# Fitting a nanobody to Cas2, mutation by mutation

A tryptophan on a β-strand of the CRISPR-associated endoribonuclease Cas2 offers a binder a broad aromatic surface. Nearby lie a phenylalanine, an arginine and a helix bearing two adjacent aspartates, so a nanobody at this site faces greasy, basic and acidic patches together. All structures and binding effects described here are computed predictions, not measurements.

The target sequence: MYDEHYTRLNQYRSLWILVFFDLPTETRKERKIASEFRKKLLDDGFSMFQFSIYIRFCASRENAEVHTKRIRNSLPEHGKIGVMQITDKQFGMMELFYGKKPVETDKPSQQLELF

The starting nanobody: EVQLVESGGRLVRTGGSLRLSCAASGLPSNTGSSSWFRQAPGKEREVVADISSRDGIAWHADFVKGRFTISRDNAKNTVYLQMNSLKPEDTAVYYCARQATVGGVVRLHWGQGTQVTVSS

Predicted starting complex, target first:
């Protein structure tokens, strides 16, 4: 029998919340609503991962539920919005590309050597 | 280079107070979130508190609520943990973590930790 709390590992306790959305932007009112939703995410500690995808680290399931609840309480009336949580391990396994080139994570000192 | 440096950990008596600091360099000061964690020997790392950098809204774990307060000073790029009414079970290495975008990549950045020891 599967026991949900038995199999949890420490490296899987930390989570990232991902918010994906497609909001209407045909009218000025709609564009303002979309802009305000993005601002609410930024104010709550999310970072833009890419356009219309925002992400936030949460150190525990309890912390993640607090932030997920804040999102649920501030949803726009219209549009498609997805919210999911992934473990920090899953996030670290993510492959990023610019076109077909893999994105290497540059250390801050490498950014300082741009000339 | 990105660096987070914790300081302020030391030996204190039960009932005492400490203020921990986490100074960041190489990261923007008013984006993402900051967190404090702790880990005692032989135990799992656990979250203590979280703060959203832009609006300053804080969350504290139930086991520290009323005793610990997270805060930040964006001008100094520093996050604090004020620890009051300390108990022996608060003995741990305390780590700060900062969510930030560096080089177009969103990452969690960690400090090296600072030891807090609370004696009976």
């Amino acid at each position: 029998m599967y026991d949900e709390h038995y199999t949890r590992l420490n490296q899987y306790r930390s989570l990232w919340i991902l918010v994906f959305f497609d909001l209407p932007t045909e009218t000025r009112k709609e564009r303002k609503i979309a802009s305000e939703f993005r601002k609410k995410l930024l104010d709550d500690g999310f970072s833009m991962f890419q356009f219309s995808i925002y992400i936030r680290f949460c150190a525990s399931r309890e912390n993640a539920e607090v932030h997920t609840k804040r999102i649920r309480n501030s949803l726009p009336e219209h549009g498609k919005i997805g919210v999911m949580q992934i473990t920090d391990k899953q996030f670290g396994m993510m492959e990023l590309f610019y076109g077909k080139k893999p994105v290497e994570t540059d250390k801050p000192s490498q950014q300082l050597e741009l000339f | 280079e990105v660096q987070l440096v914790e300081s302020g950990g030391r030996l204190v008596r039960t009932g005492g107070s400490l203020r921990l600091s986490c100074a960041a360099s190489g990261l923007p000061s008013n984006t993402g979130s900051s967190s404090w964690f702790r880990q005692a020997p032989g135990k799992e790392r656990e979250v203590v508190a979280d703060i959203s950098s832009r609006d300053g809204i804080a969350w504290h774990a139930d086991f520290v609520k009323g005793r610990f307060t997270i805060s930040r000073d964006n001008a100094k790029n520093t996050v604090y943990l004020q620890m009051n009414s300390l108990k022996p079970e608060d003995t741990a290495v305390y780590y700060c973590a900062r969510q930030a975008t560096v080089g177009g990549v969103v990452r969690l950045h960690w400090g090296q930790g600072t030891q807090v020891t609370v004696s009976s």

Residues are numbered sequentially along each chain, not by an antibody scheme. At the start, the binder's CDR3 loop sets Gln99, Val106 and Leu108 against target Trp16. Its CDR2 loop meets target Asp43, Asp44 and Arg56, while its framework rests on target Phe57 and Ala59. Each mutant is made from, and compared with, the working design, meaning the best so far.

## 1. Asp50→Phe

This mutant is expected to be a much weaker binder. Asp50, in CDR2, forms a salt bridge with target Arg56, which a bulky, uncharged ring cannot reproduce. Losing that pairing is a plausible cause, but the mutant cannot be placed reliably on the target, so its contacts are unknown.

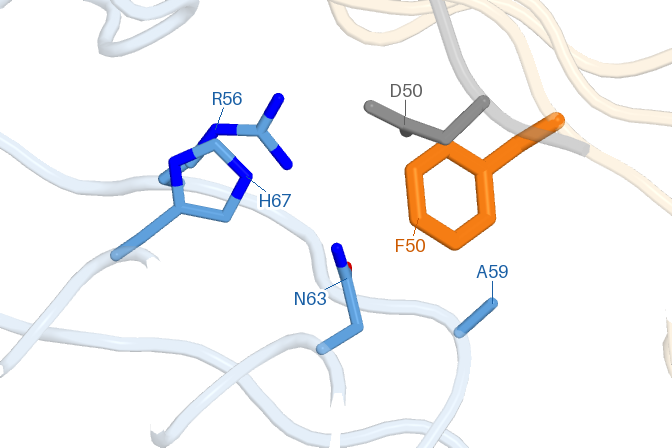
Asp50→Phe, with the old side chain in gray, the new one in orange, and target residues including Arg56 and Asn63 in blue. Each close-up shows one of several predicted models, with close polar atoms joined by dashes; the text follows the consensus of the predictions, so the two can differ.

## 2. Leu108→Asn

Predicted binding is far weaker. The binder's Leu108 lies against target Trp16 and Phe57, and a polar amide probably suits those rings poorly. No dependable bound arrangement emerges to test that idea.

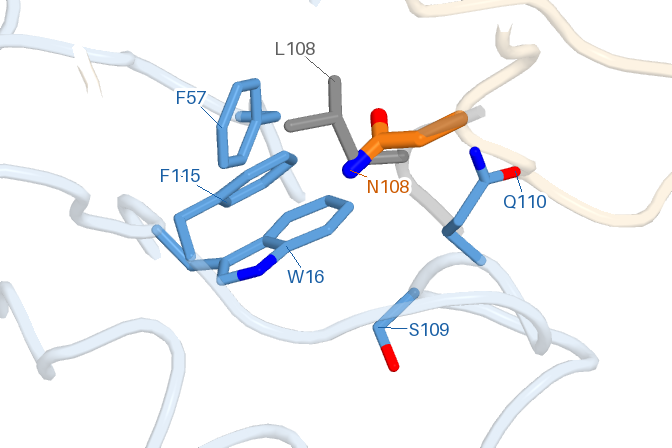
Leu108→Asn with target Trp16 and Phe57.

## 3. Gln99→Arg + Val106→Leu

The pair is predicted to be severely damaging. Binder Gln99 hydrogen-bonds to target Ser47 and the backbone of Gly45, Ile55 and Phe57, while binder Val106 nestles against target Trp16, Ser47 and Ile55. Larger side chains may not fit here, but the mutant's placement is uncertain and neither mutation can be blamed alone. The starting nanobody remains the working design.

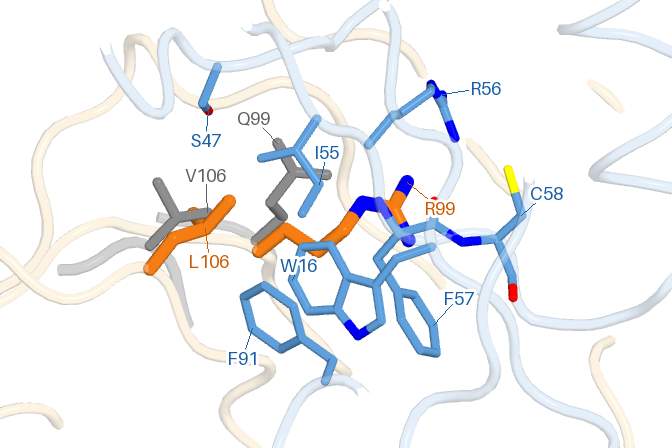
Gln99→Arg + Val106→Leu laid onto the earlier design's pose, with target Trp16, Ser47, Ile55 and Phe57.

## 4. Asp55→Ser

This mutation is expected to enhance affinity. Asp55, in CDR2, touches target Asp43 and holds its negative charge close to target Asp44. Serine keeps the contact with Asp43 and adds hydrogen bonding to its backbone as the nanobody shifts. Relief of charge repulsion and the new bonding may both help. Ser55 joins the working design.

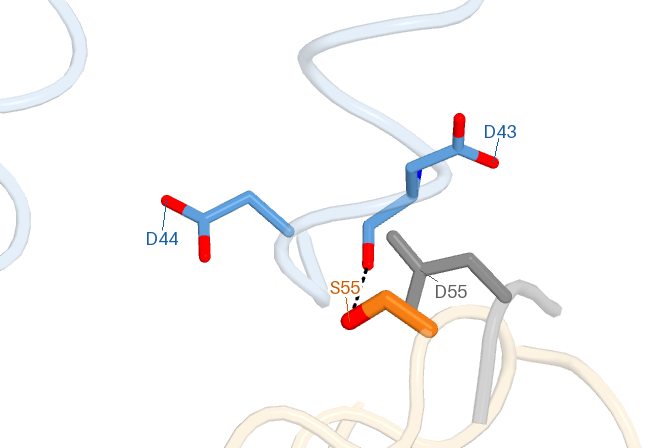
Asp55→Ser with target Asp43 and Asp44.

## 5. Ser55→Gly + Arg107→Pro

The result is a large predicted loss. Binder Gly55 has no lasting hold on the target. In CDR3, Pro107 gives up arginine's hydrogen bond to the backbone of target Glu104 and only grazes Trp16. The nanobody moves, and its Ser53 bonds to the backbone of target Leu42 and Asp43, while its Ser52 loses hydrogen bonds to target Asp44 and Arg56. Either mutation could be responsible.

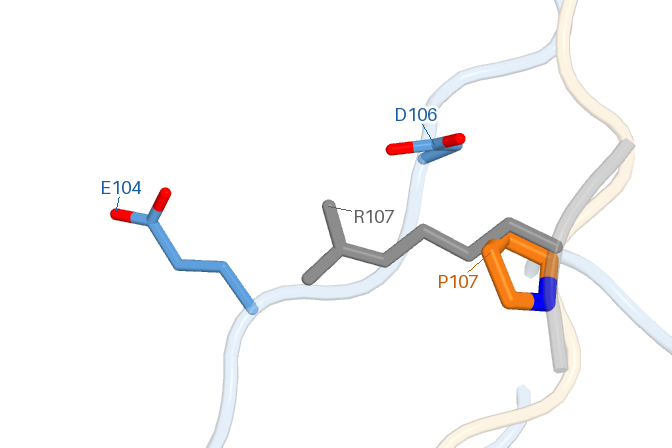
Arg107→Pro with target Glu104 and Asp106.

## 6. Ser55→Glu + Trp59→His + Leu108→Lys

Together these are expected to reduce affinity sharply. Binder Glu55 brings a negative charge back beside target Asp43, while His59, also in CDR2, touches target Glu62 as well as Asn63. Binder Lys108 stays against target Phe57 and forms a salt bridge with Asp88 in a shifted complex. Repulsion at the acidic helix and a charge beside an aromatic ring may outweigh that bridge, though the effects cannot be separated.

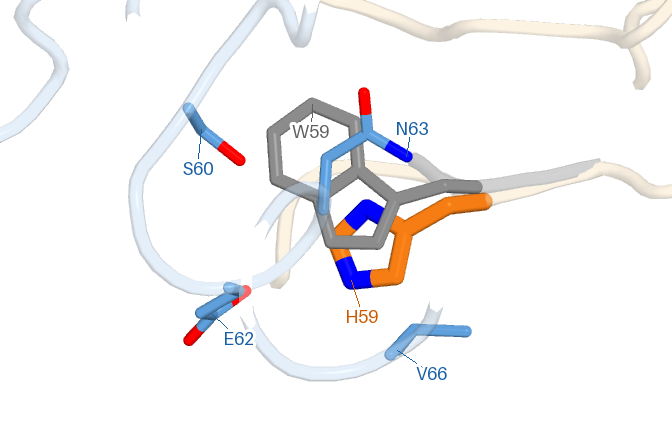
Trp59→His with target Glu62, Asn63 and Val66.

## 7. Ser55→Thr + Thr101→Pro + Val105→Ile

Predicted binding is weaker. Binder Thr55 still hydrogen-bonds to target Asp43, but their backbone-to-backbone bond disappears. In CDR3, positions 101 and 105 only skim target Ser47 and Val103, respectively, before and after. Elsewhere, binder Glu44 gains a salt bridge with target Arg13, and binder Ser52 changes hydrogen-bond partners. These mixed changes point to no single cause.

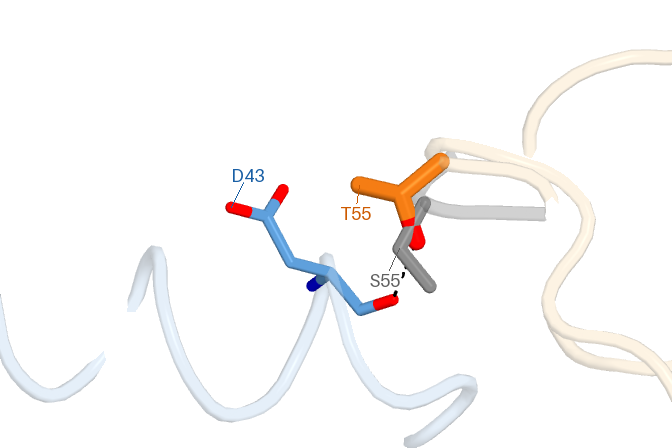
Ser55→Thr with target Asp43.

## 8. Ile57→Ser + Arg107→Gly

This mutant is expected to be a stronger binder. In CDR2, Ile57 hardly reaches target Arg70, whereas serine hydrogen-bonds to it. Binder Gly107 loses the bond to target Glu104 and brushes Trp16. The nanobody resettles, and its framework Arg45 gains a backbone hydrogen bond to target Asn10. The new polar contacts or glycine's flexibility could explain the result, and both mutations are carried forward.

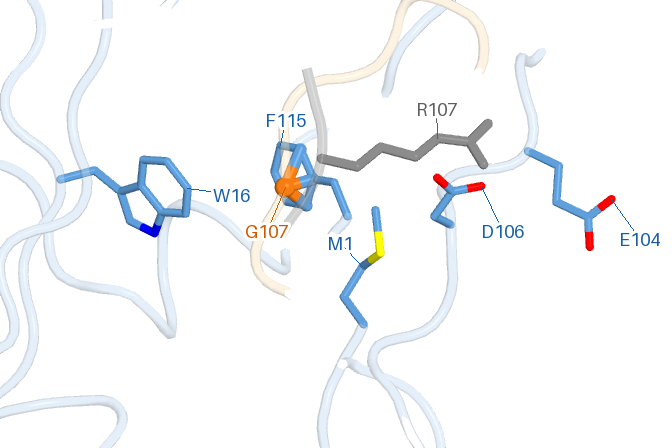
Arg107→Gly with target Trp16, Glu104 and Asp106.

## 9. Val105→Ile

The mutation is predicted to be tolerated, with binding about unchanged. Binder Val105 lightly touches target Leu96 and Val103, and isoleucine adds only a faint contact with Glu104. An extra carbon seems to matter little at this fringe, and the working design keeps valine.

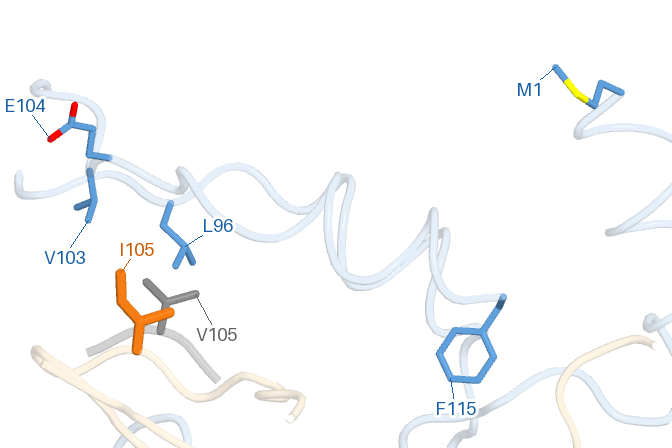
Val105→Ile with target Leu96, Val103 and Glu104.

## 10. Ser52→Ala + Ser53→Leu + Val105→Ile

This combination is predicted to be advantageous. Binder Ala52 still rests on target Asp44 but lacks serine's hydrogen bonds to that residue and Arg56. The binder's Leu53, like the serine before it, makes no persistent contact, and its Ile105 remains peripheral. Binder Ser55 also loses its backbone-to-backbone bond with target Asp43.

The contacts do not explain the improvement. Since Val105→Ile alone is neutral, the CDR2 pair is the likelier source, perhaps through loop shape. All three mutations enter the working design.

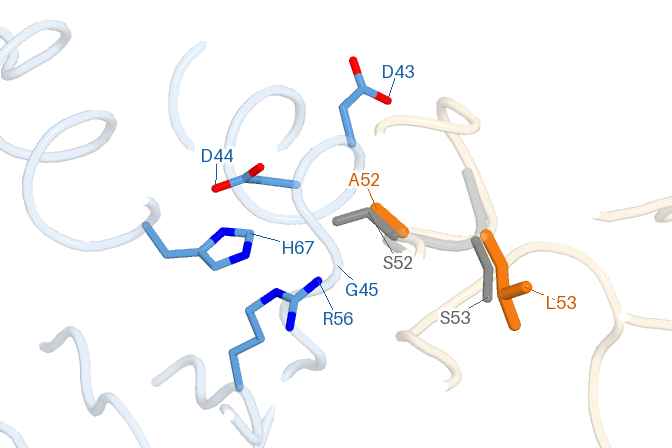
Ser52→Ala + Ser53→Leu with target Asp43, Asp44 and Arg56.

## 11. Leu108→Asn

On the updated working design, this mutation again brings a large predicted loss. This time the complex can be modelled, and binder Asn108 touches target Trp16 and Phe57 just as leucine does. The difference is probably chemical: an amide pressed against these rings gives up bonds to water and gets little in return.

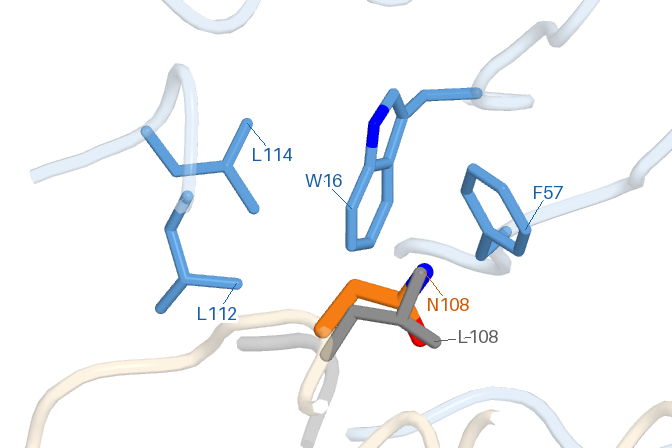
Leu108→Asn with target Trp16, Phe57, Leu112 and Leu114.

## 12. Ser55→Met + Ile105→Leu + Gly107→Ile

These mutations are expected to reduce affinity. Binder Met55 touches target Asp43 without serine's hydrogen bond. In CDR3, Leu105 sits more firmly on target Val103, but Ile107 finds no stable partner. The bond from binder Arg45 to target Asn10 also goes. The missing hydrogen bonds may contribute, though no mutation is isolated.

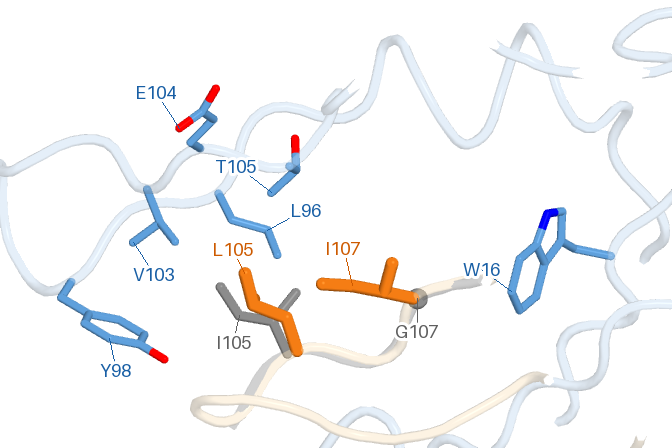
Ile105→Leu + Gly107→Ile with target Trp16, Val103 and Glu104.

## 13. Gly32→Tyr

Predicted binding is much weaker. Gly32, in CDR1, lies at the edge of contact with target Gly45, Phe46 and Ser47. Tyrosine presses on Ser47, and binder Val106 trades that residue for target Phe49. Binder Gln99 also loses its bond to the backbone of target Gly45. The added bulk appears to disturb how CDR3 sits.

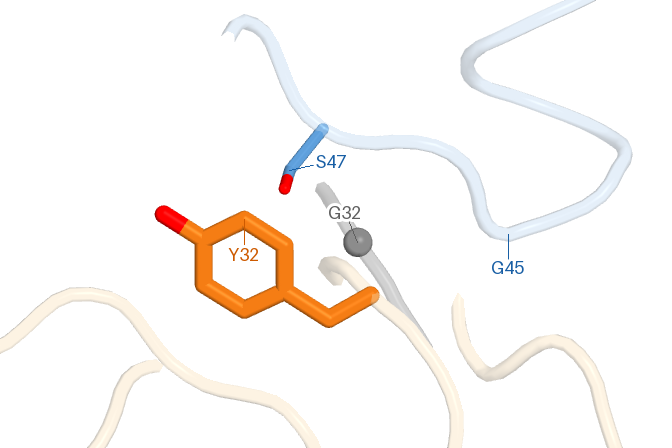
Gly32→Tyr with target Gly45 and Ser47.

## 14. Gly32→Pro

Proline is also predicted to be damaging, though less so than tyrosine. It leans on target Gly45 and Ser47, with the same contact changes at binder Gln99 and Val106. That two dissimilar residues cause the same disturbance suggests there is little room for a side chain here.

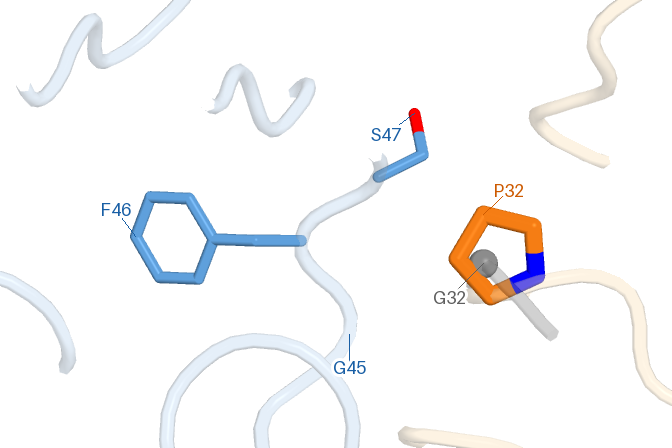
Gly32→Pro with target Gly45, Phe46 and Ser47.

## 15. Gln99→Asp

This mutant is expected to be a far weaker binder. In the working design, Gln99 fits against target Trp16, Arg56 and Phe57, hydrogen-bonding to Ser47 and the backbone of Gly45 and Phe57. Aspartate retains only the packing against Phe57. It is shorter and lacks glutamine's hydrogen-bond donor, which likely explains the collapse of the network.

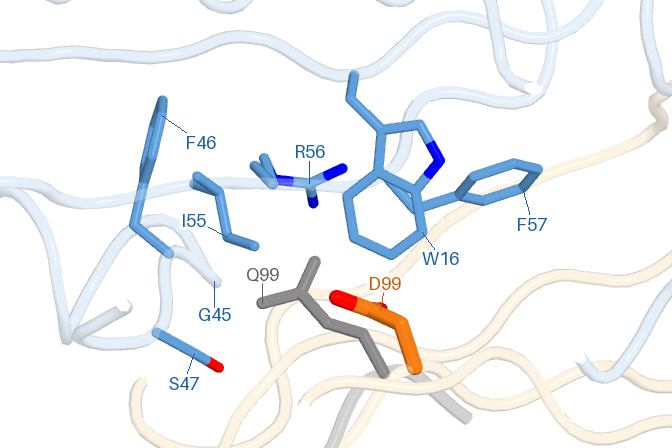
Gln99→Asp with target Trp16, Gly45, Ser47 and Phe57.

## 16. Gln99→Tyr

The outcome is a predicted loss, milder than with aspartate. Binder Tyr99 lies against target Trp16 and Phe57 but makes none of glutamine's hydrogen bonds. The nanobody shifts, and its Val106 leaves target Ser47 and meets Phe91. Aromatic packing seems to compensate only partly, and Gln99 stays.

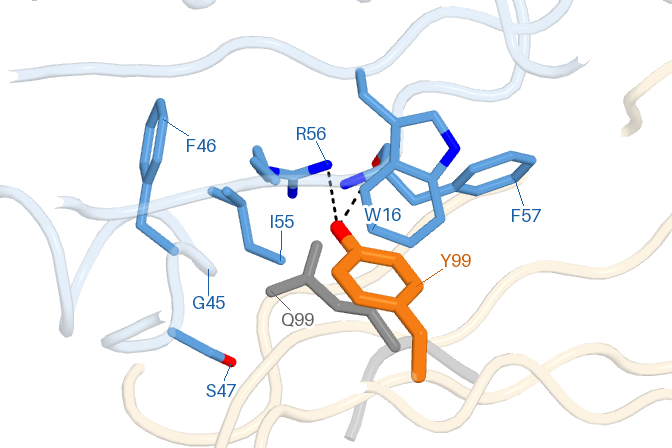
Gln99→Tyr with target Trp16, Ser47 and Phe57.

## The final design

The best design overall is mutant 10: EVQLVESGGRLVRTGGSLRLSCAASGLPSNTGSSSWFRQAPGKEREVVADIALRSGSAWHADFVKGRFTISRDNAKNTVYLQMNSLKPEDTAVYYCARQATVGGIVGLHWGQGTQVTVSS

It carries Ser52→Ala + Ser53→Leu + Asp55→Ser + Ile57→Ser + Val105→Ile + Arg107→Gly. Its predicted binding is far stronger than the starting nanobody's, and its interface is modelled with confidence.

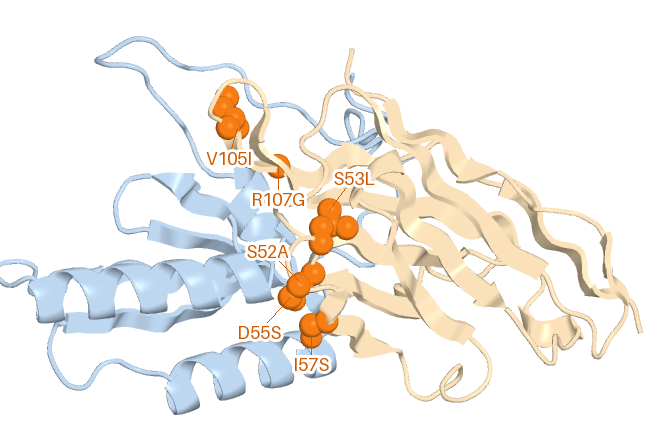
The whole final complex, with the target in pale blue, the binder in pale orange, and side chains that differ from the start as orange spheres.

## What Cas2 wants from a binder

Around target Trp16 and Phe57, the predictions favor hydrophobic packing from binder Leu108 and Val106, alongside a glutamine at 99 that bonds to the target's backbone. They also favor glycine at binder position 32, apparently to leave that arrangement room.

In CDR2, the favored design pairs binder Asp50 with target Arg56, and binder Arg54 with target Asp43. Binder position 55 fares best with a small, neutral serine that bonds to the acidic helix. The binder's Ser57 and Gly107 are supported only as a pair, and its Ala52, Leu53 and Ile105 only as a group.

On the binder, the predictions argue against negative charge at 55, a polar side chain at 108, an aromatic ring at 50, added bulk at 32, and any replacement at 99 that gives up glutamine's hydrogen bonds.